# Reading an Antibody Interface on Diphthamide Biosynthesis Protein 3

## The starting design and how it sits

The target is Diphthamide biosynthesis protein 3, which helps to make diphthamide, a modified histidine on translation elongation factor 2. The binder is an antibody Fv, a heavy chain variable domain paired with a light chain one. Every structure and every binding effect below is computed, predicted from modelled interfaces and not measured in a laboratory.

Target sequence: MSDDEGISIYDEVEIEDMTFDEAMGVYQFPCPCGDKFQITLEDLLDEQDIAVCPSCSLMIRVIFDLDDLPKPPTSGASGGQVPITA

Starting design: VH: EVQLVESGGGLVKPGGSLRLSCAASGFTFEDYSMSWVRQTPEKRLEWVATINNIGDITYFPDSVQGRFTISRDNAKNSLYLQMNSLRAEDTAVYYCARITFEKKSPTLDSWGQGTTVTVSS VL: DIVMTQTPLSLSVTPGQPASISCKSSQSLVHSNGNNALNWYLQKPGQSPQLLIYLASNRFSGVPDRFSGSGSGTDFTLKISRVEAEDVGVYYCLQTTNKNLTFGGGTKVEIK

Computed backbone of the complex, before any changes:
């Protein structure tokens, strides 16, 4: 559940304009502070849409369609884990 | 001491172009986002452009989107504003300003002295 | 855009007396960390704006303690406990909660 009542959103960003880091499992977008906004795929699948910059606490709303996200494979229970490192 | 010095202002006809520069010193320029803010003859302050520290993200208000471009050269400690298709309402004093995030949310903590742009027939 | 409304438009103050300036925003300025992204500036005659207050209530370096900021959410106040001649000029609020930075219209402070 995304809730911006009482909390301001710096920008709204389409998910196709974000970069997905497969090693960390996060979507990223450049922040004006020099760091990056981050949100995990797990959070997006849980219908969270706020990405926060860890350095300056600015927030963006990620615009996405839940049906367009990568989904964990249901037939691949062992394949449902995404290795972060080799 | 933080210093920001704007230059490149002048008189230009509507539809013309002008490039402003801002020379920065007294701080590590490449660590800071920068903005241009203008002050109209009516003394209103209007934000004009923002660029992040490495220059890969930029923001503009609708009033200048597509006409103005912001850029920086971190090797030269310089910030630029390219203004195209100038209109009478772009007449203003243009300030460059430093954005700090290192303690708090974004704020414009240092401003230059400004350079005047007059757009008139 | 977040609209910033300042009142009064001008203020004439007897030296040594307090002054109070209001800034209201059309939307909340609260960060996720509870801070308010509201800044106050003074532009003295013939000068560029200078930062006085950031995050609604923090005095910037070198700013005298007669300046104080307060407020939260959408309603903010700048107070000058004892106005001095050097305090004349135009005061502006600025919100920095989103990429579309917006200033209040300004409040001119004069000594009468």
């Amino acid at each position: 559940m995304s809730d911006d009542e009482g909390i301001s959103i710096y920008d709204e960003v389409e998910i196709e304009d974000m970069t997905f880091d497969e090693a960390m499992g996060v979507y990223q977008f450049p922040c004006p502070c020099g760091d990056k906004f981050q949100i995990t795929l797990e959070d997006l699948l849980d219908e969270q849409d706020i990405a926060v910059c860890p350095s300056c606490s600015l927030m963006i709303r990620v615009i996405f369609d839940l049906d367009d996200l990568p989904k964990p494979p249901t037939s691949g229970a062992s394949g449902g884990q995404v290795p972060i490192t080799a | 001491e933080v210093q920001l010095v704007e230059s490149g202002g002048g008189l230009v006809k509507p539809g013309g172009s002008l490039r402003l520069s801002c020379a920065a010193s007294g701080f590590t320029f490449e660590d800071y986002s920068m903005s241009w803010v203008r002050q109209t003859p009516e003394k209103r302050l209007e934000w004009v452009a923002t660029i992040n520290n490495i220059g890969d993200i930029t923001y503009f208000p609708d009033s200048v989107q597509g006409r103005f471009t912001i850029s920086r050269d971190n090797a030269k400690n310089s910030l630029y504003l390219q203004m195209n298709s100038l209109r009478a309402e772009d007449t203003a004093v243009y300030y460059c300003a430093r954005i700090t995030f290192e303690k708090k949310s974004p704020t414009l903590d240092s401003w230059g002295q400004g350079t005047t742009v007059t757009v008139s027939s | 855009d977040i609209v910033m409304t300042q009142t009064p438009l001008s203020l004439s103050v007897t030296p040594g007396q307090p002054a109070s300036i209001s800034c209201k925003s059309s939307q909340s300025l609260v960060h996720s960390n509870g801070n308010n992204a509201l800044n106050w500036y003074l532009q003295k005659p013939g000068q560029s704006p200078q930062l006085l207050i950031y995050l609604a209530s923090n005095r910037f370096s070198g700013v005298p303690d007669r300046f104080s900021g307060s407020g939260s959410g959408t309603d903010f106040t700048l107070k000058i406990s004892r106005v001095e001649a050097e305090d004349v000029g135009v005061y502006y609020c600025l919100q920095t909660t989103n990429k579309n930075l917006t200033f209040g219209g300004g409040t001119k402070v004069e000594i009468k």

Binder residues carry the prefix H: or L: for heavy or light chain; residues without a prefix belong to the target. Numbering simply counts along each chain as shown, so it differs from the usual antibody schemes.

In the starting model, the heavy chain covers a largely greasy patch. H:Ile57 rests on Phe29 and Pro30, H:Tyr59 on Tyr10 and Pro32, and H:Phe101 reaches Pro32, Cys33, Cys56 and Leu58. The light chain follows the stretch from Gly6 to Asp11. L:Val30 pairs backbone to backbone with Ser8, and L:Lys99 does the same with Tyr10 while its side chain forms a salt bridge with Asp11.

Each design below changes the running best, which is replaced only when the new design is predicted to be better.

## H:Tyr59Trp + L:Lys99Asp

H:Tyr59, in CDR-H2, lies against Tyr10 and Pro32. L:Lys99, in CDR-L3, holds Tyr10 through its backbone and Asp11 through its charge. Estimate whether exchanging them for tryptophan and aspartate improves, impairs or maintains binding.

It likely impairs binding, and by a large margin. Neither new residue is placed with confidence, so there are no new contacts to read. A probable contributor is charge: aspartate at L:99 would put a negative group near Asp11, where a positive one had been. The running best stays as it is.

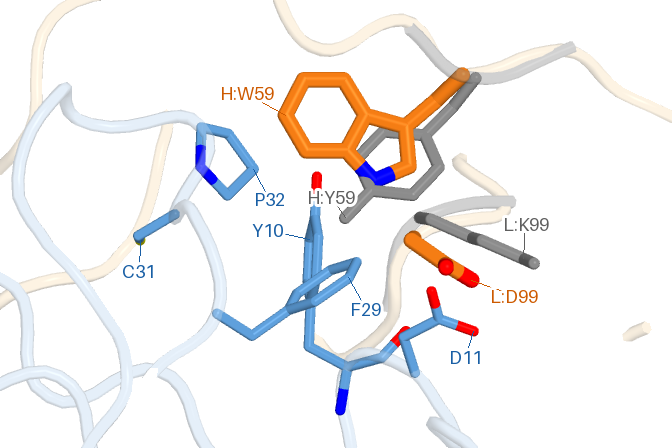
Close-up of H:Tyr59Trp + L:Lys99Asp laid onto the earlier design's pose, with old side chains in gray, new ones in orange and target residues, including Tyr10, Asp11 and Pro32, in blue. Dashes in these pictures mark polar contacts in a single prediction; the description keeps to bonds found in a majority of the models.

## H:Asn53Asp + H:Tyr59Trp

Both positions are in CDR-H2. H:Asn53 only grazes Pro32 and Gly34, while H:Tyr59 sits on Tyr10 and Pro32. Tell me what this pair of mutations does to affinity for the target.

It is predicted to lower it greatly. The model finds no dependable placement for either residue. Tryptophan is bulkier than tyrosine and may not fit the same space, but it has again arrived with a partner, so the blame can't be assigned. Neither mutation is kept.

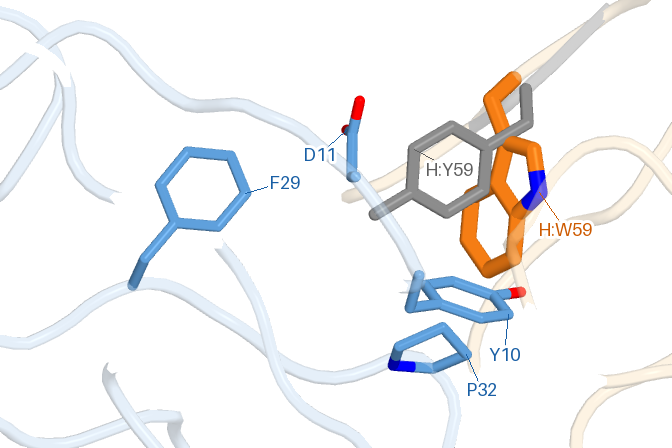
Close-up of H:Tyr59Trp laid onto the earlier design's pose, beside target residues Tyr10, Asp11, Phe29 and Pro32.

## H:Tyr59Leu + L:Val30Ile

Here H:Tyr59, with its contacts to Tyr10 and Pro32, becomes leucine. L:Val30, in CDR-L1, pairs with Ser8 through its backbone and becomes isoleucine, a slightly larger greasy residue. Is binding gained or reduced?

Reduced, and heavily, according to the prediction. The modelled interface loses its definition at both sites. Leucine is greasy but lacks tyrosine's aromatic ring and hydroxyl, which may be part of the reason. The isoleucine could also contribute, and the running best is unchanged.

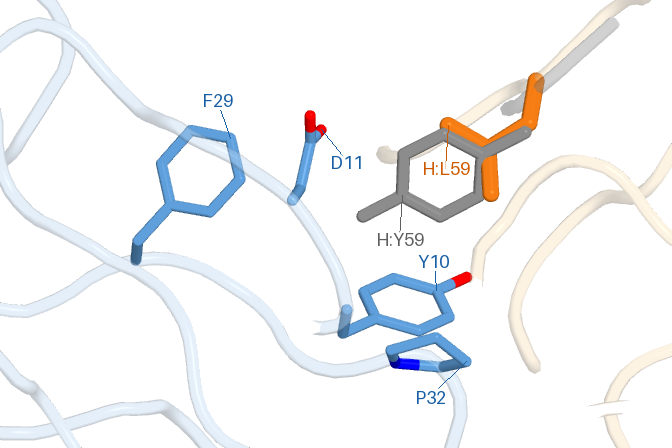
Close-up of H:Tyr59Leu near target residues Tyr10, Asp11, Phe29 and Pro32.

## H:Ile57Asn + L:Val30Leu

H:Ile57, in CDR-H2, lies on Phe29 and Pro30, and L:Val30 keeps its backbone pairing with Ser8. How is the thermodynamic favourability of binding affected when they become asparagine and leucine?

It is expected to go down sharply. No trustworthy contacts remain for either new residue. Asparagine sets a polar amide against a greasy surface, a plausible cause, though L:Val30Leu is not cleared of blame. Both mutations are dropped.

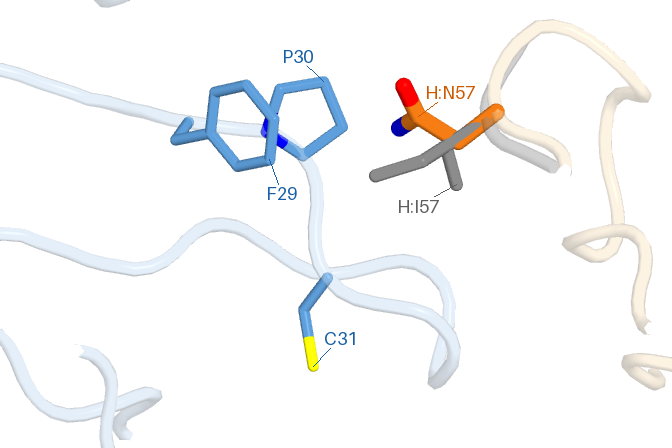
Close-up of H:Ile57Asn laid onto the earlier design's pose, with target residues Phe29, Pro30 and Cys31.

## H:Asp56Tyr + L:Asn98Asp

H:Asp56, in CDR-H2, makes only slight contact with Pro30. L:Asn98, in CDR-L3, rests on Tyr10. Can I order this pair without worrying about losing binding?

No, binding likely drops, and by a lot. The model can't settle either residue against the target. Aspartate at L:98 adds negative charge close to the stretch that holds Asp11, which may be unfavourable, but the much larger tyrosine at H:56 is an equally open suspect. The running best stands.

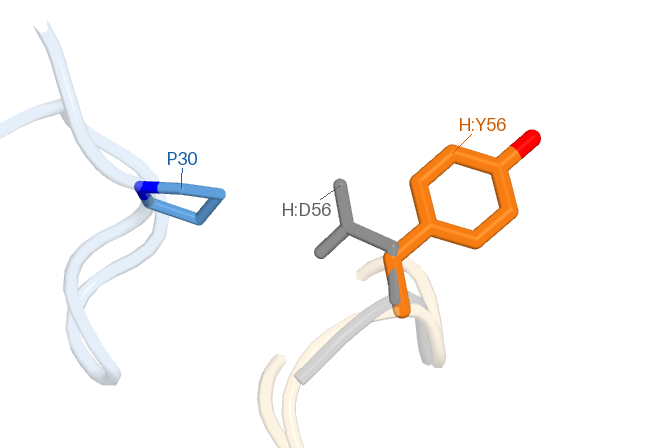
Close-up of H:Asp56Tyr laid onto the earlier design's pose, with target residue Pro30.

## L:Asn98Trp + L:Lys99Met

These neighbours in CDR-L3 both meet Tyr10, and L:Lys99 also forms the salt bridge with Asp11. Estimate whether tryptophan and methionine here improve, impair or maintain binding.

They likely impair it severely. The predicted loop has no reliable position on the target. Methionine has no charge with which to answer Asp11, a likely loss, while the bulk of tryptophan next door may do harm of its own. Neither is carried forward.

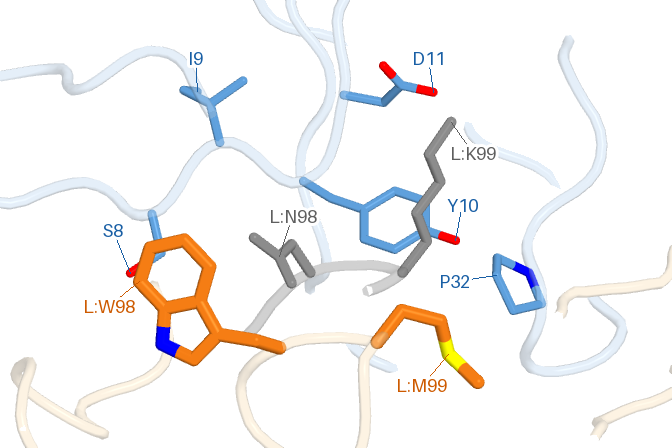
Close-up of L:Asn98Trp + L:Lys99Met, with target residues including Ser8, Tyr10 and Asp11.

## L:Leu29Thr

L:Leu29, in CDR-L1, has only a marginal contact with Ser8. Tell me what a single change to threonine does to affinity for the target.

It is predicted to lower it by a wide margin, with the new residue left without a confident placement. The old contact is too slight to explain so large an effect. Leucine's greasy bulk may instead help to hold the loop in shape, but that is a guess. With no partner mutation, the predicted loss belongs to this change alone, and leucine stays.

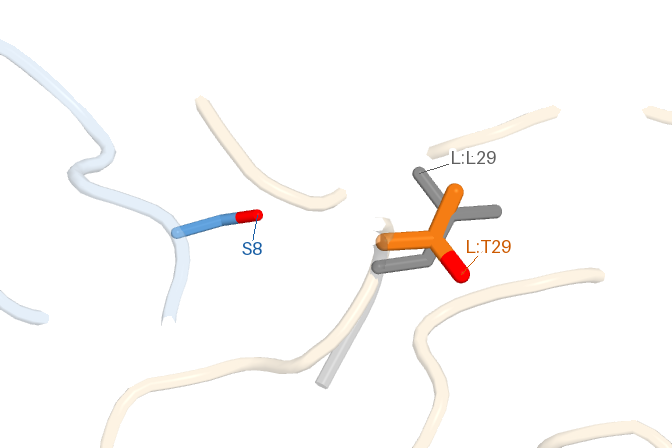
Close-up of L:Leu29Thr laid onto the earlier design's pose, with target residue Ser8.

## L:Ser32Ile + L:Lys99Ile

L:Ser32, in CDR-L1, touches Met59. L:Lys99 keeps its backbone pairing with Tyr10 and its salt bridge with Asp11. Is binding gained or reduced when both become isoleucine?

Reduced, and strongly, by the model's estimate. Neither isoleucine gets a well-defined set of contacts. At L:99 a greasy side chain replaces a charged one beside Asp11, which probably counts against it. What L:Ser32Ile does by itself isn't shown here, and the running best is kept.

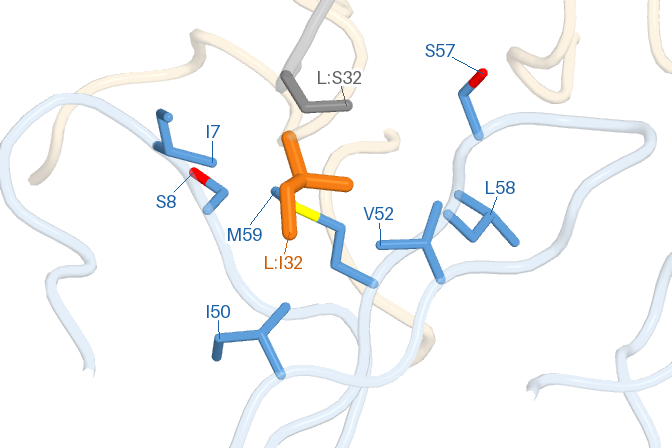
Close-up of L:Ser32Ile laid onto the earlier design's pose, with target residues including Ser57, Leu58 and Met59.

## H:Asn53Phe + L:Leu29Glu

H:Asn53 skims Pro32 and Gly34, and L:Leu29 has its marginal contact with Ser8. How is the thermodynamic favourability of binding affected by phenylalanine at the first and glutamate at the second?

It is predicted to go down, again by a large amount. The interface is too uncertain to assign new contacts. Glutamate replaces a greasy side chain with a charged one, and the milder polar threonine at L:29 also fared badly. The large phenylalanine may share the blame. Neither mutation stays.

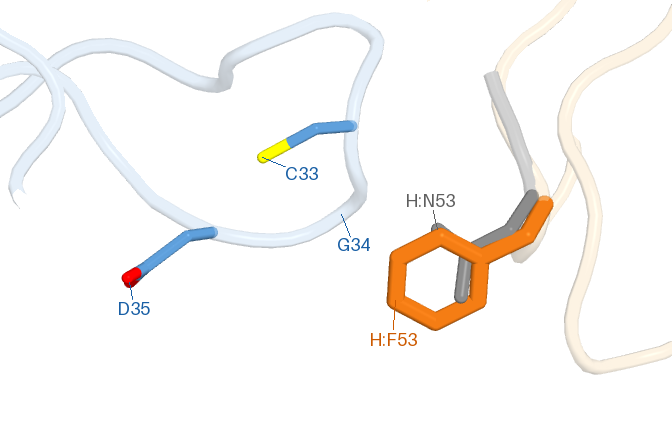
Close-up of H:Asn53Phe laid onto the earlier design's pose, with target residues Cys33, Gly34 and Asp35.

## H:Asn53Thr + L:Ser28Ile

H:Asn53 still only brushes Pro32 and Gly34. L:Ser28, in CDR-L1, touches Gly6, bonds to that residue's backbone through its side chain, and uses its own backbone to bond to Ser8. Can I order threonine and isoleucine here without worrying about losing binding?

Yes, binding should improve, and this design becomes the running best. H:Thr53 makes the same light contact as before. L:Ile28 keeps its touch on Gly6 but loses both hydrogen bonds. Elsewhere, H:Lys104 now bonds to Ser57 through its backbone and H:Ser105 through its side chain. These new bonds may outweigh the lost ones, though the model doesn't show which mutation brings them.

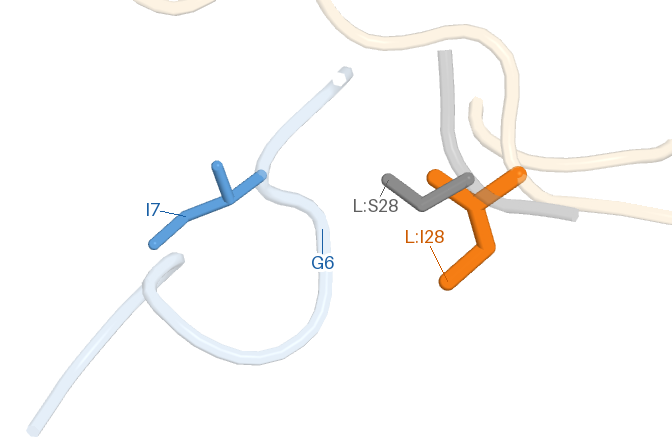
Close-up of L:Ser28Ile, with target residues Gly6 and Ile7.

## H:Asn52Lys + H:Ile57Leu

In the new running best, H:Asn52, in CDR-H2, lightly meets Pro30, Cys31 and Pro32, while H:Ile57 still covers Phe29 and Pro30. Estimate whether lysine and leucine improve, impair or maintain binding.

They likely impair it, and greatly. The model loses confidence in where both residues go. Lysine brings a positive charge to a patch of prolines and cysteine that offers it no obvious partner. Leucine is close to isoleucine in character, but its share can't be separated. Both are set aside.

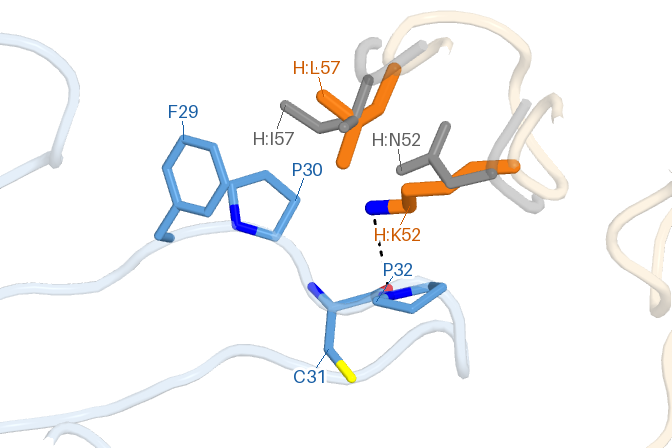
Close-up of H:Asn52Lys + H:Ile57Leu, with target residues Phe29, Pro30, Cys31 and Pro32.

## H:Asp56Ser + H:Ile57Asn

Both residues now lie against Pro30, and H:Ile57 also covers Phe29. Tell me what serine and asparagine do to affinity for the target.

They are predicted to lower it markedly, and no clear contacts survive at either position. Asparagine at H:57 has now done poorly with two different partners, which fits the idea that a polar group is unwelcome over Phe29 and Pro30. The running best is untouched.

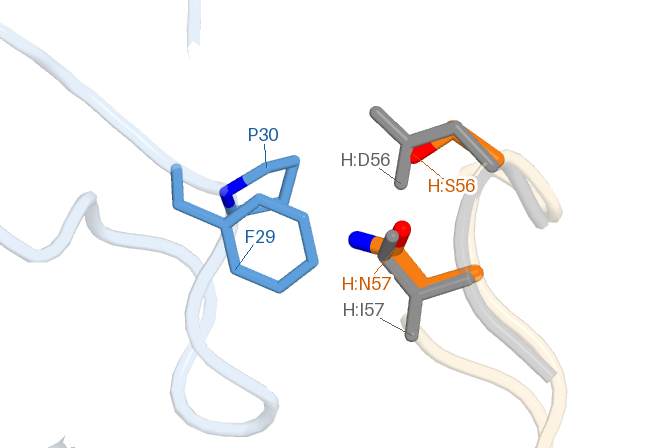
Close-up of H:Asp56Ser + H:Ile57Asn laid onto the earlier design's pose, with target residues Phe29 and Pro30.

## H:Pro106Ile

H:Pro106, in CDR-H3, rests on Leu58. Is binding gained or reduced when it alone becomes isoleucine?

Reduced, and by a large step, in the prediction. The model no longer gives this residue a firm position. Isoleucine is greasy too, so greasiness is evidently not enough; proline's rigid ring may help to shape the loop. Proline is retained.

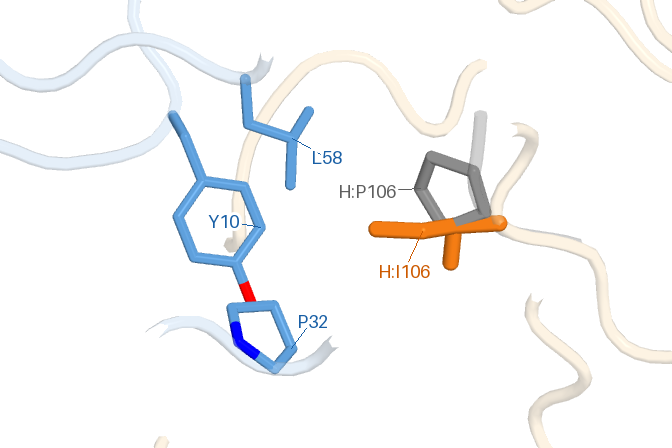
Close-up of H:Pro106Ile, with target residues Tyr10, Pro32 and Leu58.

## L:Thr97Ser

L:Thr97, in CDR-L3, lies at the edge of Ser8, Ile9 and Tyr10 without gripping any of them. How is the thermodynamic favourability of binding affected by trimming it to serine?

It is expected to go up, and the mutation joins the running best. L:Ser97 has the same faint contacts as threonine did, so they don't explain the gain. Serine is slightly smaller, which may ease the fit, but nothing in the model confirms it.

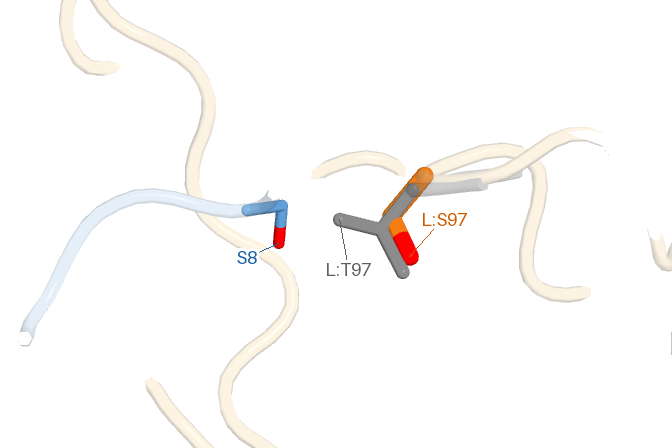
Close-up of L:Thr97Ser, with target residue Ser8.

## H:Asn52Leu + H:Ile57Val

H:Asn52 makes slight contact with Pro30 and Pro32, and H:Ile57 rests on Phe29 and Pro30. Can I order leucine and valine here without worrying about losing binding?

Yes, binding should improve, and both mutations are carried forward. H:Leu52 now lies firmly against Pro30, Cys31 and Pro32, H:Val57 keeps its predecessor's contacts, and H:Tyr59 gains contact with Asp11. A greasy side chain at H:52 probably suits this patch better than a polar one, though the pair was tested only together.

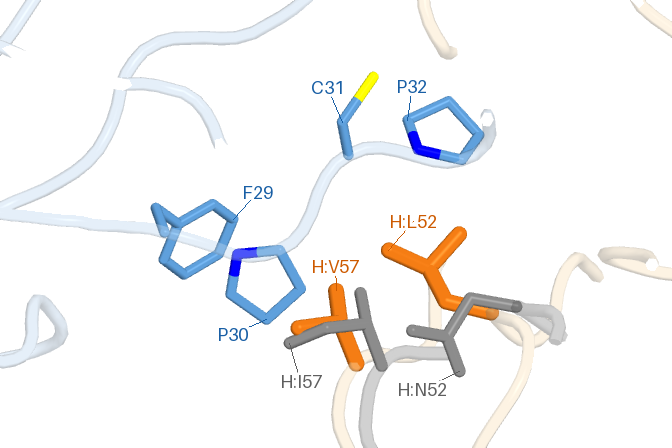
Close-up of H:Asn52Leu + H:Ile57Val, with target residues Phe29, Pro30, Cys31 and Pro32.

## H:Asp56Asn + H:Tyr59Asn

H:Asp56 touches Pro30. H:Tyr59 now lies on Tyr10 and Asp11, with a hydrogen bond to Asp11. Estimate whether asparagine at both positions improves, impairs or maintains binding.

It likely impairs binding badly, and neither asparagine is confidently placed. Asparagine is polar but has no aromatic ring to lay on Tyr10, a reasonable suspect. The lost charge at H:56 may matter as well. The running best keeps both original residues.

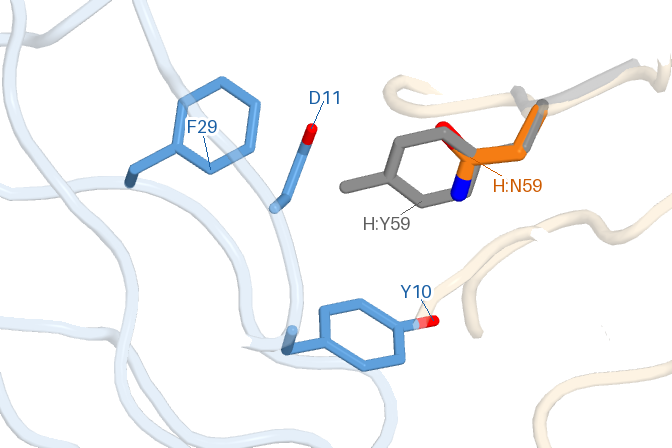
Close-up of H:Tyr59Asn laid onto the earlier design's pose, with target residues Tyr10, Asp11 and Phe29.

## L:Lys99His

L:Lys99 pairs with the backbone of Tyr10 and lies along Tyr10 and Asp11. Tell me what histidine, tested alone, does to affinity for the target.

It is predicted to leave it about unchanged. Histidine keeps the backbone pairing and both neighbours, and it adds a hydrogen bond to Asp11. Its polar ring probably stands in for lysine well enough. With no clear gain, the running best keeps lysine.

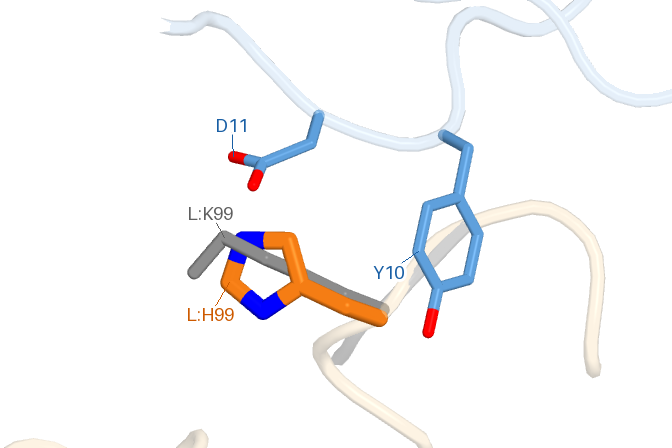
Close-up of L:Lys99His, with target residues Tyr10 and Asp11.

## H:Ser105Gln + L:Ser32Ile

H:Ser105, in CDR-H3, hydrogen-bonds to Ser57. L:Ser32 bonds to the backbone of Ser57 through its side chain and touches Met59. Is binding gained or reduced by glutamine and isoleucine?

Neither; it is predicted to be about the same. H:Gln105 only skirts Leu58, and L:Ile32 keeps Met59. H:Lys104 loses its bonds to Ser57 and H:Pro106 its contact with Leu58, while L:His31 gains a bond to the backbone of Ser57. Contact with Met59 and the new bond may offset part of the loss. The running best is not replaced.

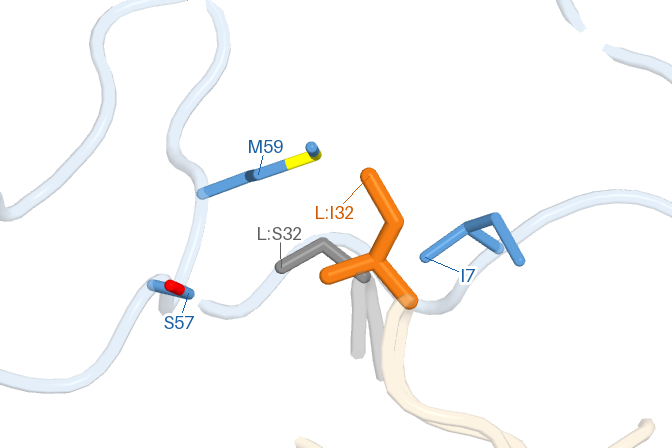
Close-up of L:Ser32Ile, with target residues Ile7, Ser57 and Met59.

## The overall best design

The best design overall carries H:Asn52Leu, H:Asn53Thr, H:Ile57Val, L:Ser28Ile and L:Thr97Ser. It is predicted to bind far better than the starting design, through an interface modelled with confidence.

Final design: VH: EVQLVESGGGLVKPGGSLRLSCAASGFTFEDYSMSWVRQTPEKRLEWVATILTIGDVTYFPDSVQGRFTISRDNAKNSLYLQMNSLRAEDTAVYYCARITFEKKSPTLDSWGQGTTVTVSS VL: DIVMTQTPLSLSVTPGQPASISCKSSQILVHSNGNNALNWYLQKPGQSPQLLIYLASNRFSGVPDRFSGSGSGTDFTLKISRVEAEDVGVYYCLQTSNKNLTFGGGTKVEIK

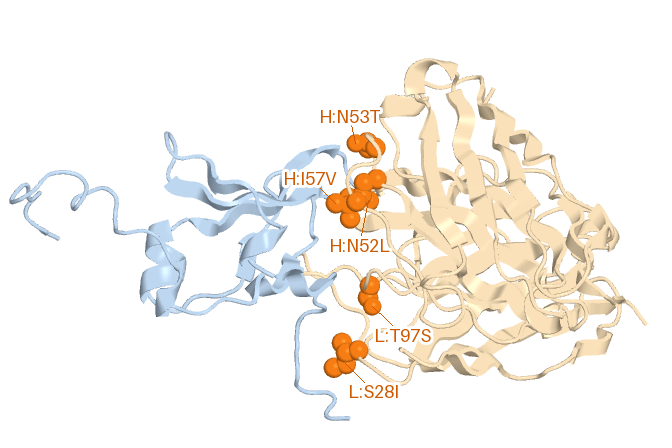
The whole final complex, with the target in pale blue, the binder in pale orange and the side chains that differ from the start as orange spheres.

## What this target wants from a binder

The predictions favor a greasy CDR-H2 over Phe29, Pro30, Cys31 and Pro32. Leucine at H:52 and valine or isoleucine at H:57 suit it; lysine at H:52 and asparagine at H:57 appear in designs that fall away. Leucine at H:57 failed only alongside that lysine, so it remains unsettled.

H:Tyr59 is best left alone. Tryptophan, leucine and asparagine all fail there, though always in company. The same caution covers H:Asp56 and L:Asn98, where every replacement tried came in a losing pair. At H:53, threonine sits in a winning pair, while aspartate and phenylalanine sit in losing ones.

Facing Asp11, L:99 favors a polar side chain that can be positively charged: lysine, or histidine at about equal strength. Aspartate, methionine and isoleucine there all belong to losing pairs.

The clearest warnings come from single changes. L:Leu29Thr and H:Pro106Ile are each predicted to cost a great deal, so keep leucine and proline, even though their direct contacts look modest. L:Thr97Ser is the one gain that belongs to a single mutation, and its contacts don't say why.

Near Ser57, Leu58 and Met59 there seems to be more freedom, since H:Ser105Gln with L:Ser32Ile holds steady while hydrogen bonds shift around it. H:Phe101, which reaches Pro32, Cys33, Cys56 and Leu58, was never varied, so its importance is inferred from its contacts alone.